Biochemist: The target is a DUF2247 family protein from Saprospiraceae.

Target sequence: MEAWEIDFEWLRIRHFLKDLMDQEKLPDLNNVLLLIGIRELGQAKEEWTKEEKRDLMNVAVCTLLEMEGYYQFHALDEEGWPHFEQLKPFDIKGVKDQEEWLKHKVIHYFKAKVFEDEVSVE

Starting nanobody: EVQLVESGGGLVQAGGSLRLSCAASGSTSNIGIMGWYRQAPGKQRVVVASITRSGKTDYSNSVKGRFTISRDNAKNTVYLQMNSLKPEDTAVYYCWLKSRFLFSYWGQGTQVTVSS

Predicted structure:
């Protein structure tokens, strides 16, 4: 996917989420990762602690890496939080453009898991 | 878990009108976008119209100007007013909703048949 295509698809996702959440501002990457983490956790809370938000974003990144074959869902703990096993080495800090990489994987996640029940326009 | 119940489908002559309703129940506090899809025999299920919580609408090109989507947030209910119906509108119409947590929920569908 070309960089300009990533930018267009990313903006579409941000607008979709702004409308879905009925908010005034477009979500940034961290907001989107947090939402993915909440979705994968499957629990609804009105407020999350700072530590919980970090854990949710980690769940999101592990989910994105699972889609790429680097991680695999293992089990839920007693509180219902997913834990992942590493299948093969990956270091996101070694990725040249981490933000662009994450946006591309988020786009993939939305197309595969969020928009999968949306079909072609007539 | 959210449950969706459609009503208002039926048989109508071309040029006629129908109004579909869909009420959501269960865990309704996180409803985001509501809408309608339809599936004609042997075809894919496709979007007809959607509406956000703030009232922003989107329509497929095939129904623009003929169909009007609306919602009542207090009742967690979405409506589809279908005017100037054509035989090509014949399909099972599914109520659909996307939660704020990105989950989709579907109704069981209601048949709309438009005869010549």
């Amino acid at each position: 996917m070309e960089a300009w295509e990533i930018d267009f698809e990313w903006l579409r996702i941000r607008h979709f989420l702004k409308d879905l959440m009925d908010q005034e501002k477009l979500p940034d990457l961290n907001n989107v990762l947090l939402l993915i983490g909440i979705r994968e956790l499957g629990q609804a809370k009105e407020e999350w602690t700072k530590e919980e938000k970090r854990d949710l974003m980690n769940v999101a990144v592990c989910t994105l890496l699972e889609m790429e074959g680097y991680y695999q869902f293992h089990a839920l703990d007693e509180e219902g939080w997913p834990h992942f096993e590493q299948l093969k080495p990956f270091d996101i800090k070694g990725v040249k453009d981490q933000e662009e990489w994450l946006k591309h994987k988020v786009i993939h996640y939305f197309k595969a898991k969020v928009f999968e029940d949306e079909v072609s326009v007539e | 878990e959210v449950q969706l119940v459609e009503s208002g489908g039926g048989l109508v002559q071309a040029g006629g009108s129908l109004r579909l309703s869909c009420a959501a129940s269960g865990s309704t506090s996180n409803i985001g976008i509501m809408g309608w899809y339809r599936q004609a025999p042997g075809k894919q299920r496709v979007v007809v119209a959607s509406i956000t919580r703030s009232g922003k609408t989107d329509y497929s090109n095939s129904v623009k100007g003929r169909f009007t989507i609306s919602r009542d947030n207090a009742k967690n209910t979405v409506y589809l007013q279908m005017n100037s119906l054509k035989p090509e509108d014949t399909a099972v119409y599914y109520c659909w909703l996307k939660s704020r947590f990105l989950f989709s929920y579907w109704g069981q569908g209601t048949q709309v048949t438009v005869s010549s």

Structural biologist: The structures and effects discussed here are computed predictions, plausible but unconfirmed by experiment.

Biochemist: Numbering sequentially along each chain, assess whether L to V at nanobody position 102 damages binding.

Structural biologist: It does; predicted binding suffers badly. L102, in CDR3, packs against the target's L35, R39, F110 and V114. With valine, no reliable binding pose emerges, perhaps because it is too short for that largely hydrophobic patch. The starting design remains the running best.

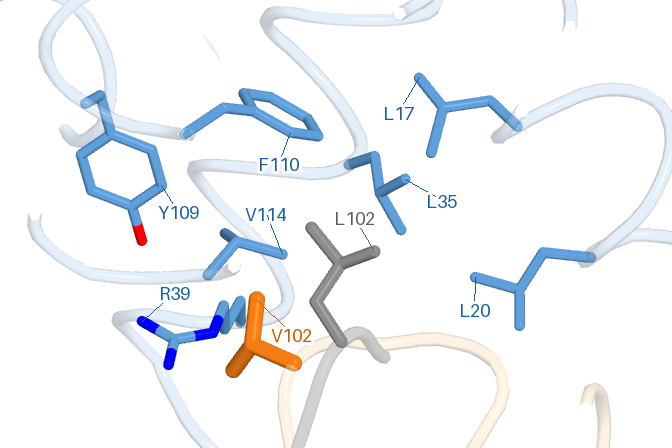
L to V at 102, overlaid on the earlier pose near target L35, R39, F110 and V114, with the old side chain gray, the new orange and target residues blue. Each close-up shows one of several predicted models, with close polar atoms joined by dashes; the description keeps to bonds found in a majority of the models.

Biochemist: What's the likely effect of R to Y at position 53 with K to I at 98?

Structural biologist: Likely a gain in binding, and this becomes the running best. In CDR2, Y53 only grazes target D22, where arginine packs. In CDR3, I98 gives up lysine's salt bridge to target D117 and hydrogen bond to the V114 backbone, and just brushes F16, L20 and V114. Binder S104 also loses its bond to D117, but V46 gains target S120, and L102's backbone bonds to R39. Removing a charge beside hydrophobic residues may help, though neither mutation is isolated.

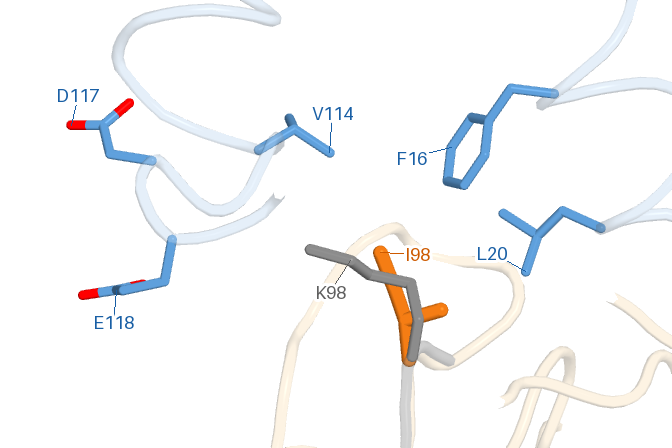
K to I at 98, with target F16, L20, V114 and D117.

Biochemist: Does the variant with S to I at position 99 bind more or less avidly than the running best?

Structural biologist: Far less avidly, by prediction, with no dependable pose. S99 hardly touches target L20, so contacts explain little. A bulky, branched residue may distort CDR3.

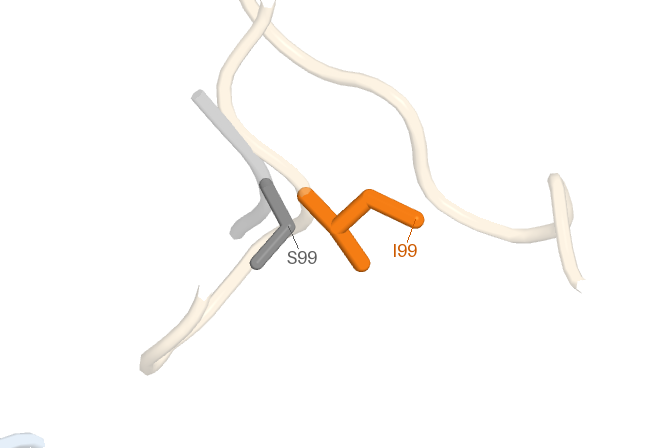
S to I at 99, overlaid on the earlier pose, with no target residue close enough to draw.

Biochemist: Does R to Y at position 100, with L to W at 102, weaken the interaction?

Structural biologist: Yes, the predicted interaction weakens sharply, and the pose becomes uncertain. R100 normally rests against target M21, and L102 fills the patch around F110 and V114. Tryptophan may be too large there, but either mutation could be responsible.

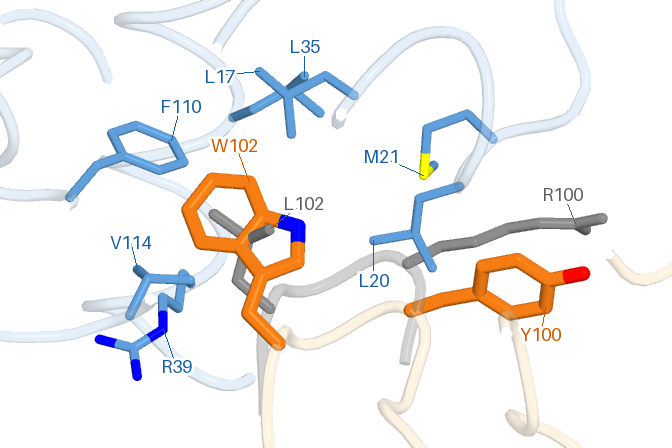
R to Y at 100 and L to W at 102, with target M21, L35, R39, F110 and V114.

Biochemist: Does a variant with R to M at position 100, L to D at 102 and F to E at 103 hold on more tightly?

Structural biologist: Seemingly not; its modelled grip loosens greatly, leaving no convincing pose. The original residues pack on target M21, the F110 patch and R39, respectively. Acids might seem to suit R39, but burying aspartate among hydrophobic residues is probably costly.

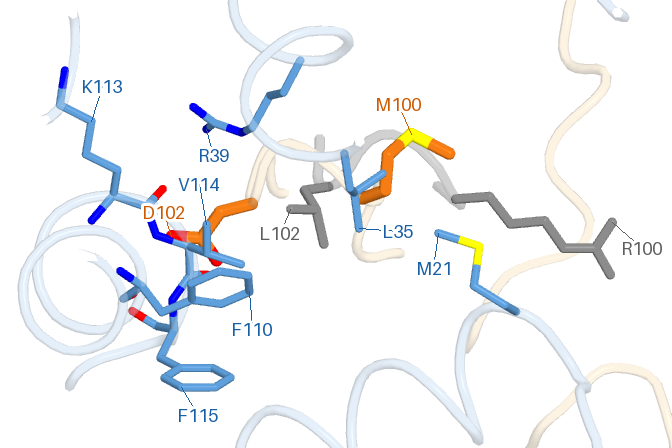
R to M at 100 and L to D at 102, overlaid on the earlier pose near target M21, R39, F110 and V114.

Biochemist: Assess whether G to R at position 32, I to V at 98 and F to I at 103 together damage binding.

Structural biologist: They do; computed binding suffers. R32, in CDR1, packs on target L20, V98 on F16 and L20, and I103 still on R39. But the nanobody shifts. Its W96 gains target F16 and F115, while K56 approaches the like-charged K18. Its V46, S62 and R100 lose their contacts with S120, E122 and M21, respectively. Those costs apparently outweigh the new packing.

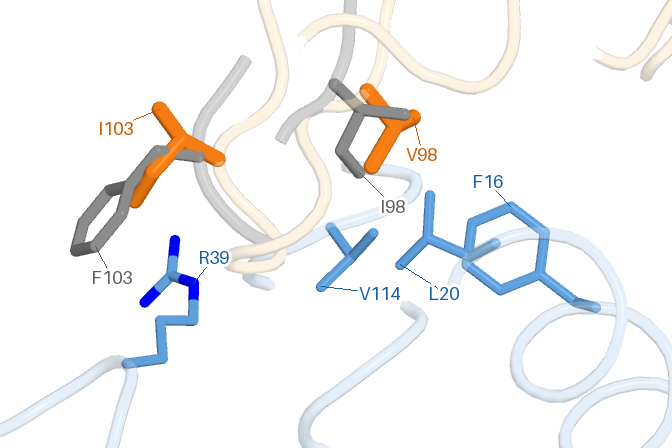
I to V at 98 and F to I at 103, with target F16, L20, R39 and V114.

Biochemist: What's the likely effect of L to A at position 102?

Structural biologist: Likely a large loss in binding, with no trustworthy pose. A methyl group can hardly span target L35, R39, F110 and V114. Together with valine, this suggests that the site needs leucine's reach as well as its hydrophobicity.

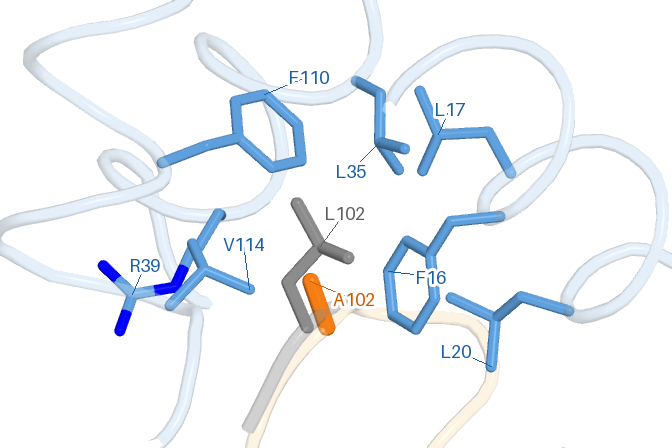
L to A at 102, overlaid on the earlier pose near target L35, R39, F110 and V114.

Biochemist: Is the variant with S to M at position 54 a more or less avid binder than the running best?

Structural biologist: Less avid, in the prediction. S54, in CDR2, hydrogen-bonds to target D22. Methionine merely packs against it, and that flexible side chain apparently doesn't repay the lost bond.

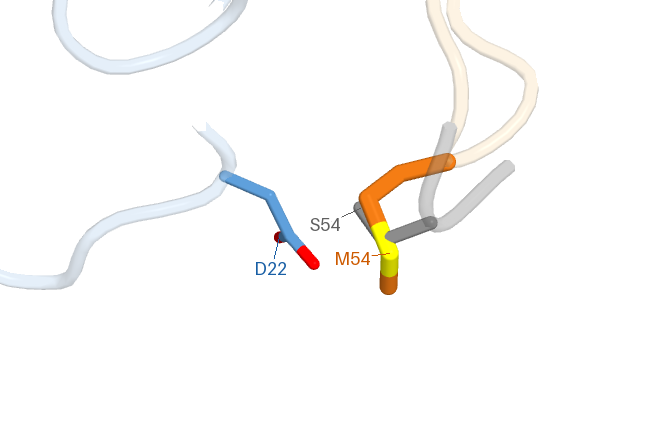
S to M at 54, with target D22.

Biochemist: Does S to L at position 54 weaken the interaction?

Structural biologist: No, the predicted interaction tightens, making this the running best. Leucine also trades the hydrogen bond for packing on target D22, but now binder R100 forms a salt bridge with D22. Leucine's more compact, branched shape may favor that pairing where methionine's doesn't.

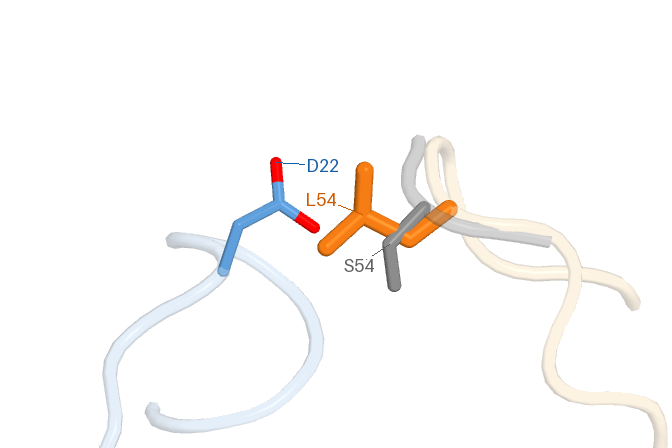
S to L at 54, with target D22.

Biochemist: Does the variant with I to V at position 33 and L to V at 54 hold on more tightly?

Structural biologist: Seemingly not; its predicted grip loosens drastically, and no pose is well supported. I33, in CDR1, packs on target F16 and L20, and L54 on D22. Each loses a carbon, possibly leaving gaps, but their effects can't be separated.

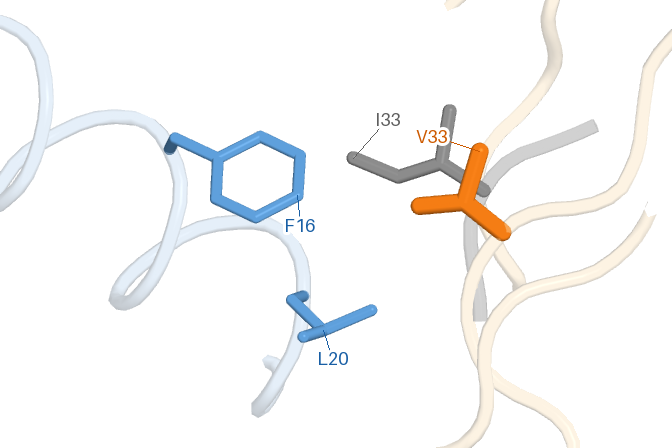
I to V at 33, with target F16 and L20.

Biochemist: Assess whether L to M at position 54, I to L at 98 and R to H at 100 damage binding.

Structural biologist: They do; modelled binding suffers severely, without a settled pose. In the running best, L54 lies against target D22 and I98 against F16. R100 packs on M21, bonds to the L20 backbone and pairs with D22. Histidine, shorter and mostly neutral, is unlikely to do all that, though the other mutations may contribute.

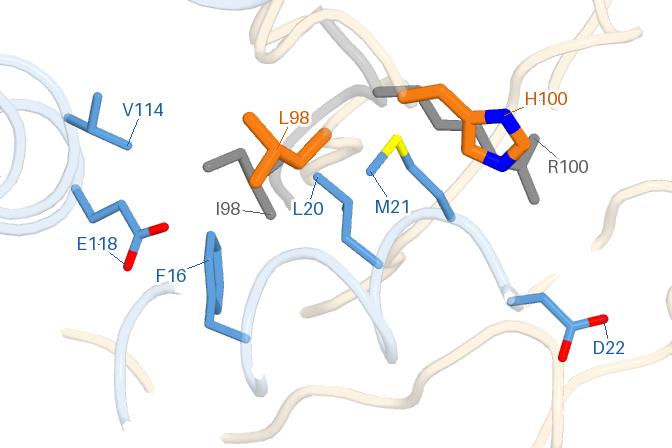
I to L at 98 and R to H at 100, with target F16, L20, M21 and D22.

Biochemist: What's the likely effect of L to S at position 54, D to F at 58 and F to D at 101?

Structural biologist: Likely a heavy loss in binding, with no credible pose. The mutations remove L54, which packs on target D22, and CDR3's F101, which packs on I38 and A44. D58, in CDR2, has no lasting target contact. Serine at 54 is tolerated in earlier designs, so its return alone seems an incomplete explanation.

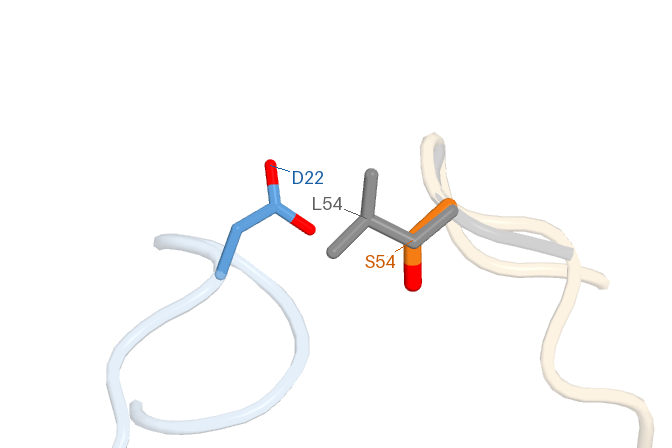
L to S at 54, overlaid on the earlier pose near target D22.

Biochemist: With I to V at position 98 and F to P at 103, is binding more or less avid than in the running best?

Structural biologist: Much less avid, as computed, and the placement is unreliable. I98 packs on target F16, and F103 on R39. Valine at 98 allows a pose in an earlier variant, so suspicion falls on proline, which removes the aromatic ring and constrains the backbone beside L102.

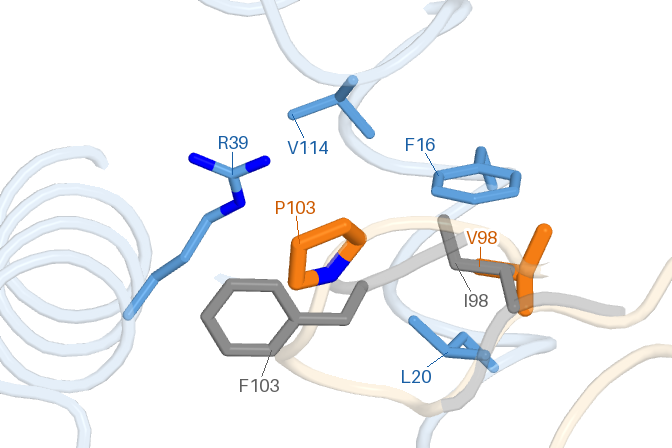
I to V at 98 and F to P at 103, overlaid on the earlier pose near target F16, L20, R39 and V114.

Biochemist: Do Y to K at position 53, D to F at 58 and F to D at 101 weaken the interaction?

Structural biologist: No, the interaction is predicted to tighten, and all three enter the running best. K53, like tyrosine, only skims target D22, and F58 makes no steady contact. D101 gives up I38 and A44 and just brushes R39, while binder R100 gains packing on L20. Both new charges lie near opposite ones, which may help, though neither forms a salt bridge. The same mutations at 58 and 101 fare badly alongside Y53 and S54, so context evidently matters.

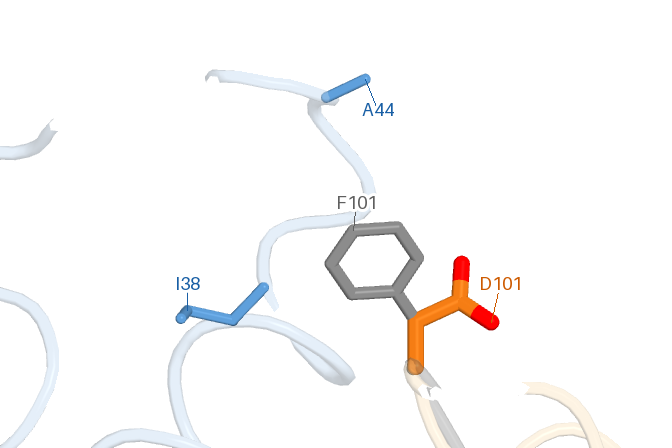
F to D at 101, with target I38 and A44.

Biochemist: Does the variant with G to R at position 32 and I to L at 98 hold on more tightly?

Structural biologist: Seemingly not; its predicted grip is far looser, with no clear pose. G32 sits lightly against target L20, and I98 packs on F16. Arginine may crowd the interface or leucine may fit poorly; each also appears in an earlier losing combination.

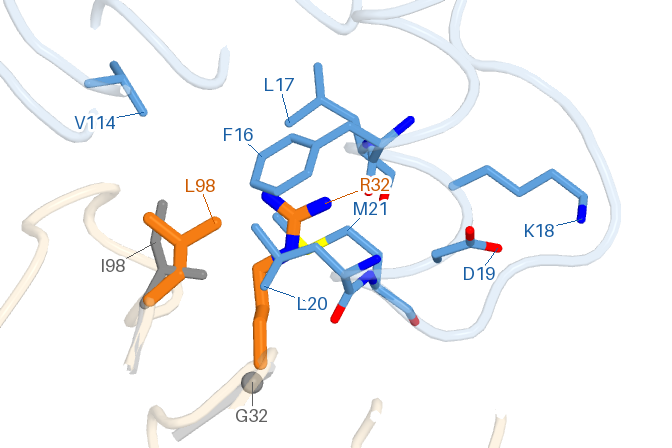
G to R at 32 and I to L at 98, overlaid on the earlier pose near target F16 and L20.

Biochemist: Assess whether G to N at position 32 damages binding.

Structural biologist: It does; predicted binding falls steeply, and no firm pose remains. Glycine scarcely meets target L20, so little contact is at stake. With the arginine variants, this suggests that CDR1 benefits from glycine's small size or backbone freedom.

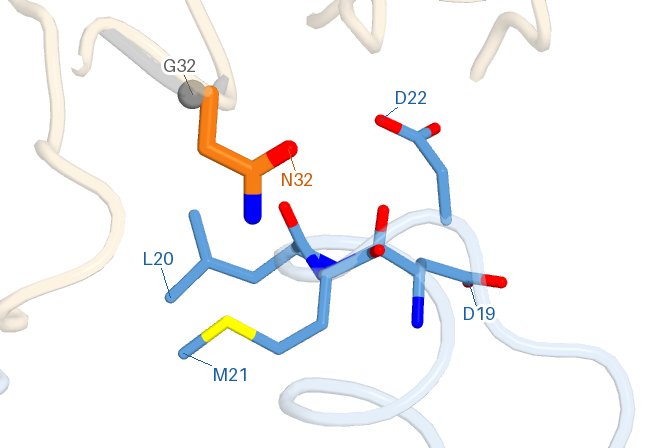
G to N at 32, overlaid on the earlier pose near target D19, L20, M21 and D22.

Biochemist: What's the likely effect of K to L at position 53?

Structural biologist: Likely a major loss in binding, with the pose in doubt. K53's faint contact with target D22 doesn't explain that. Arginine, tyrosine and lysine all have polar ends, which may suit this acidic neighbor better than leucine does.

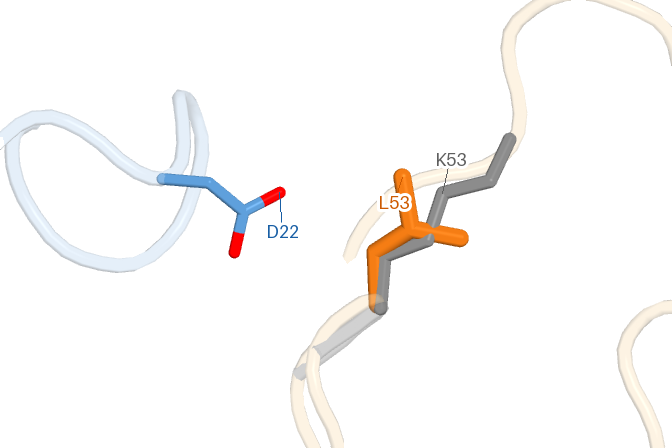
K to L at 53, overlaid on the earlier pose near target D22.

Biochemist: Which design is best overall?

Structural biologist: The one carrying K53, L54, F58, I98 and D101. Its predicted binding is far better than the starting design's, and its modelled interface is confident.

Final sequence: EVQLVESGGGLVQAGGSLRLSCAASGSTSNIGIMGWYRQAPGKQRVVVASITKLGKTFYSNSVKGRFTISRDNAKNTVYLQMNSLKPEDTAVYYCWLISRDLFSYWGQGTQVTVSS

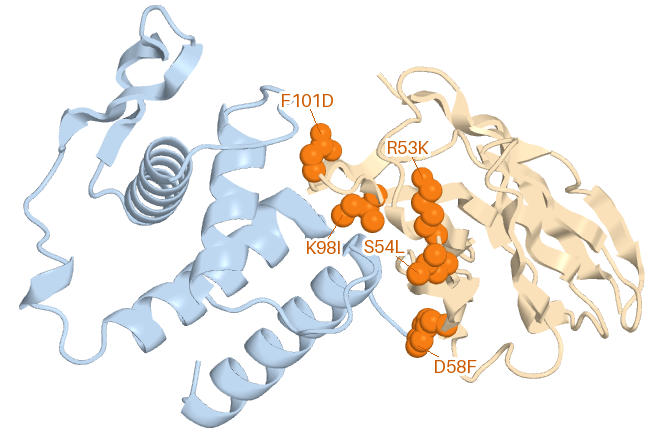
The final complex, with the target pale blue, the binder pale orange and side chains that differ from the start as orange spheres.

Biochemist: So what does this target want from a binder?

Structural biologist: The predictions favor closely fitted hydrophobic side chains bordered by charge pairs. Binder L102 sits against target R39, F110 and V114, with F103 also on R39. I33 and I98 cover target F16, with I33 reaching L20. Near the target's acids, L54 packs on D22, R100 forms a salt bridge with D22, and K56 forms one with D19.

The nanobody's framework holds the target's tail, with Y37 and W106 on V119, V46 and V47 along S120 to E122, and R38 and S62 bonding to E122. Those positions are never varied, so their preferences are untested.

The predictions also favor glycine at binder position 32, serine over isoleucine at 99 and a polar-ended residue at 53. They argue against shrinking L102, leucine at 53 and methionine at 54. Less certainly, since these mutations come only in combinations, they discourage tryptophan or aspartate at 102, shortening I33, leucine at 98 and replacing R100 or F103.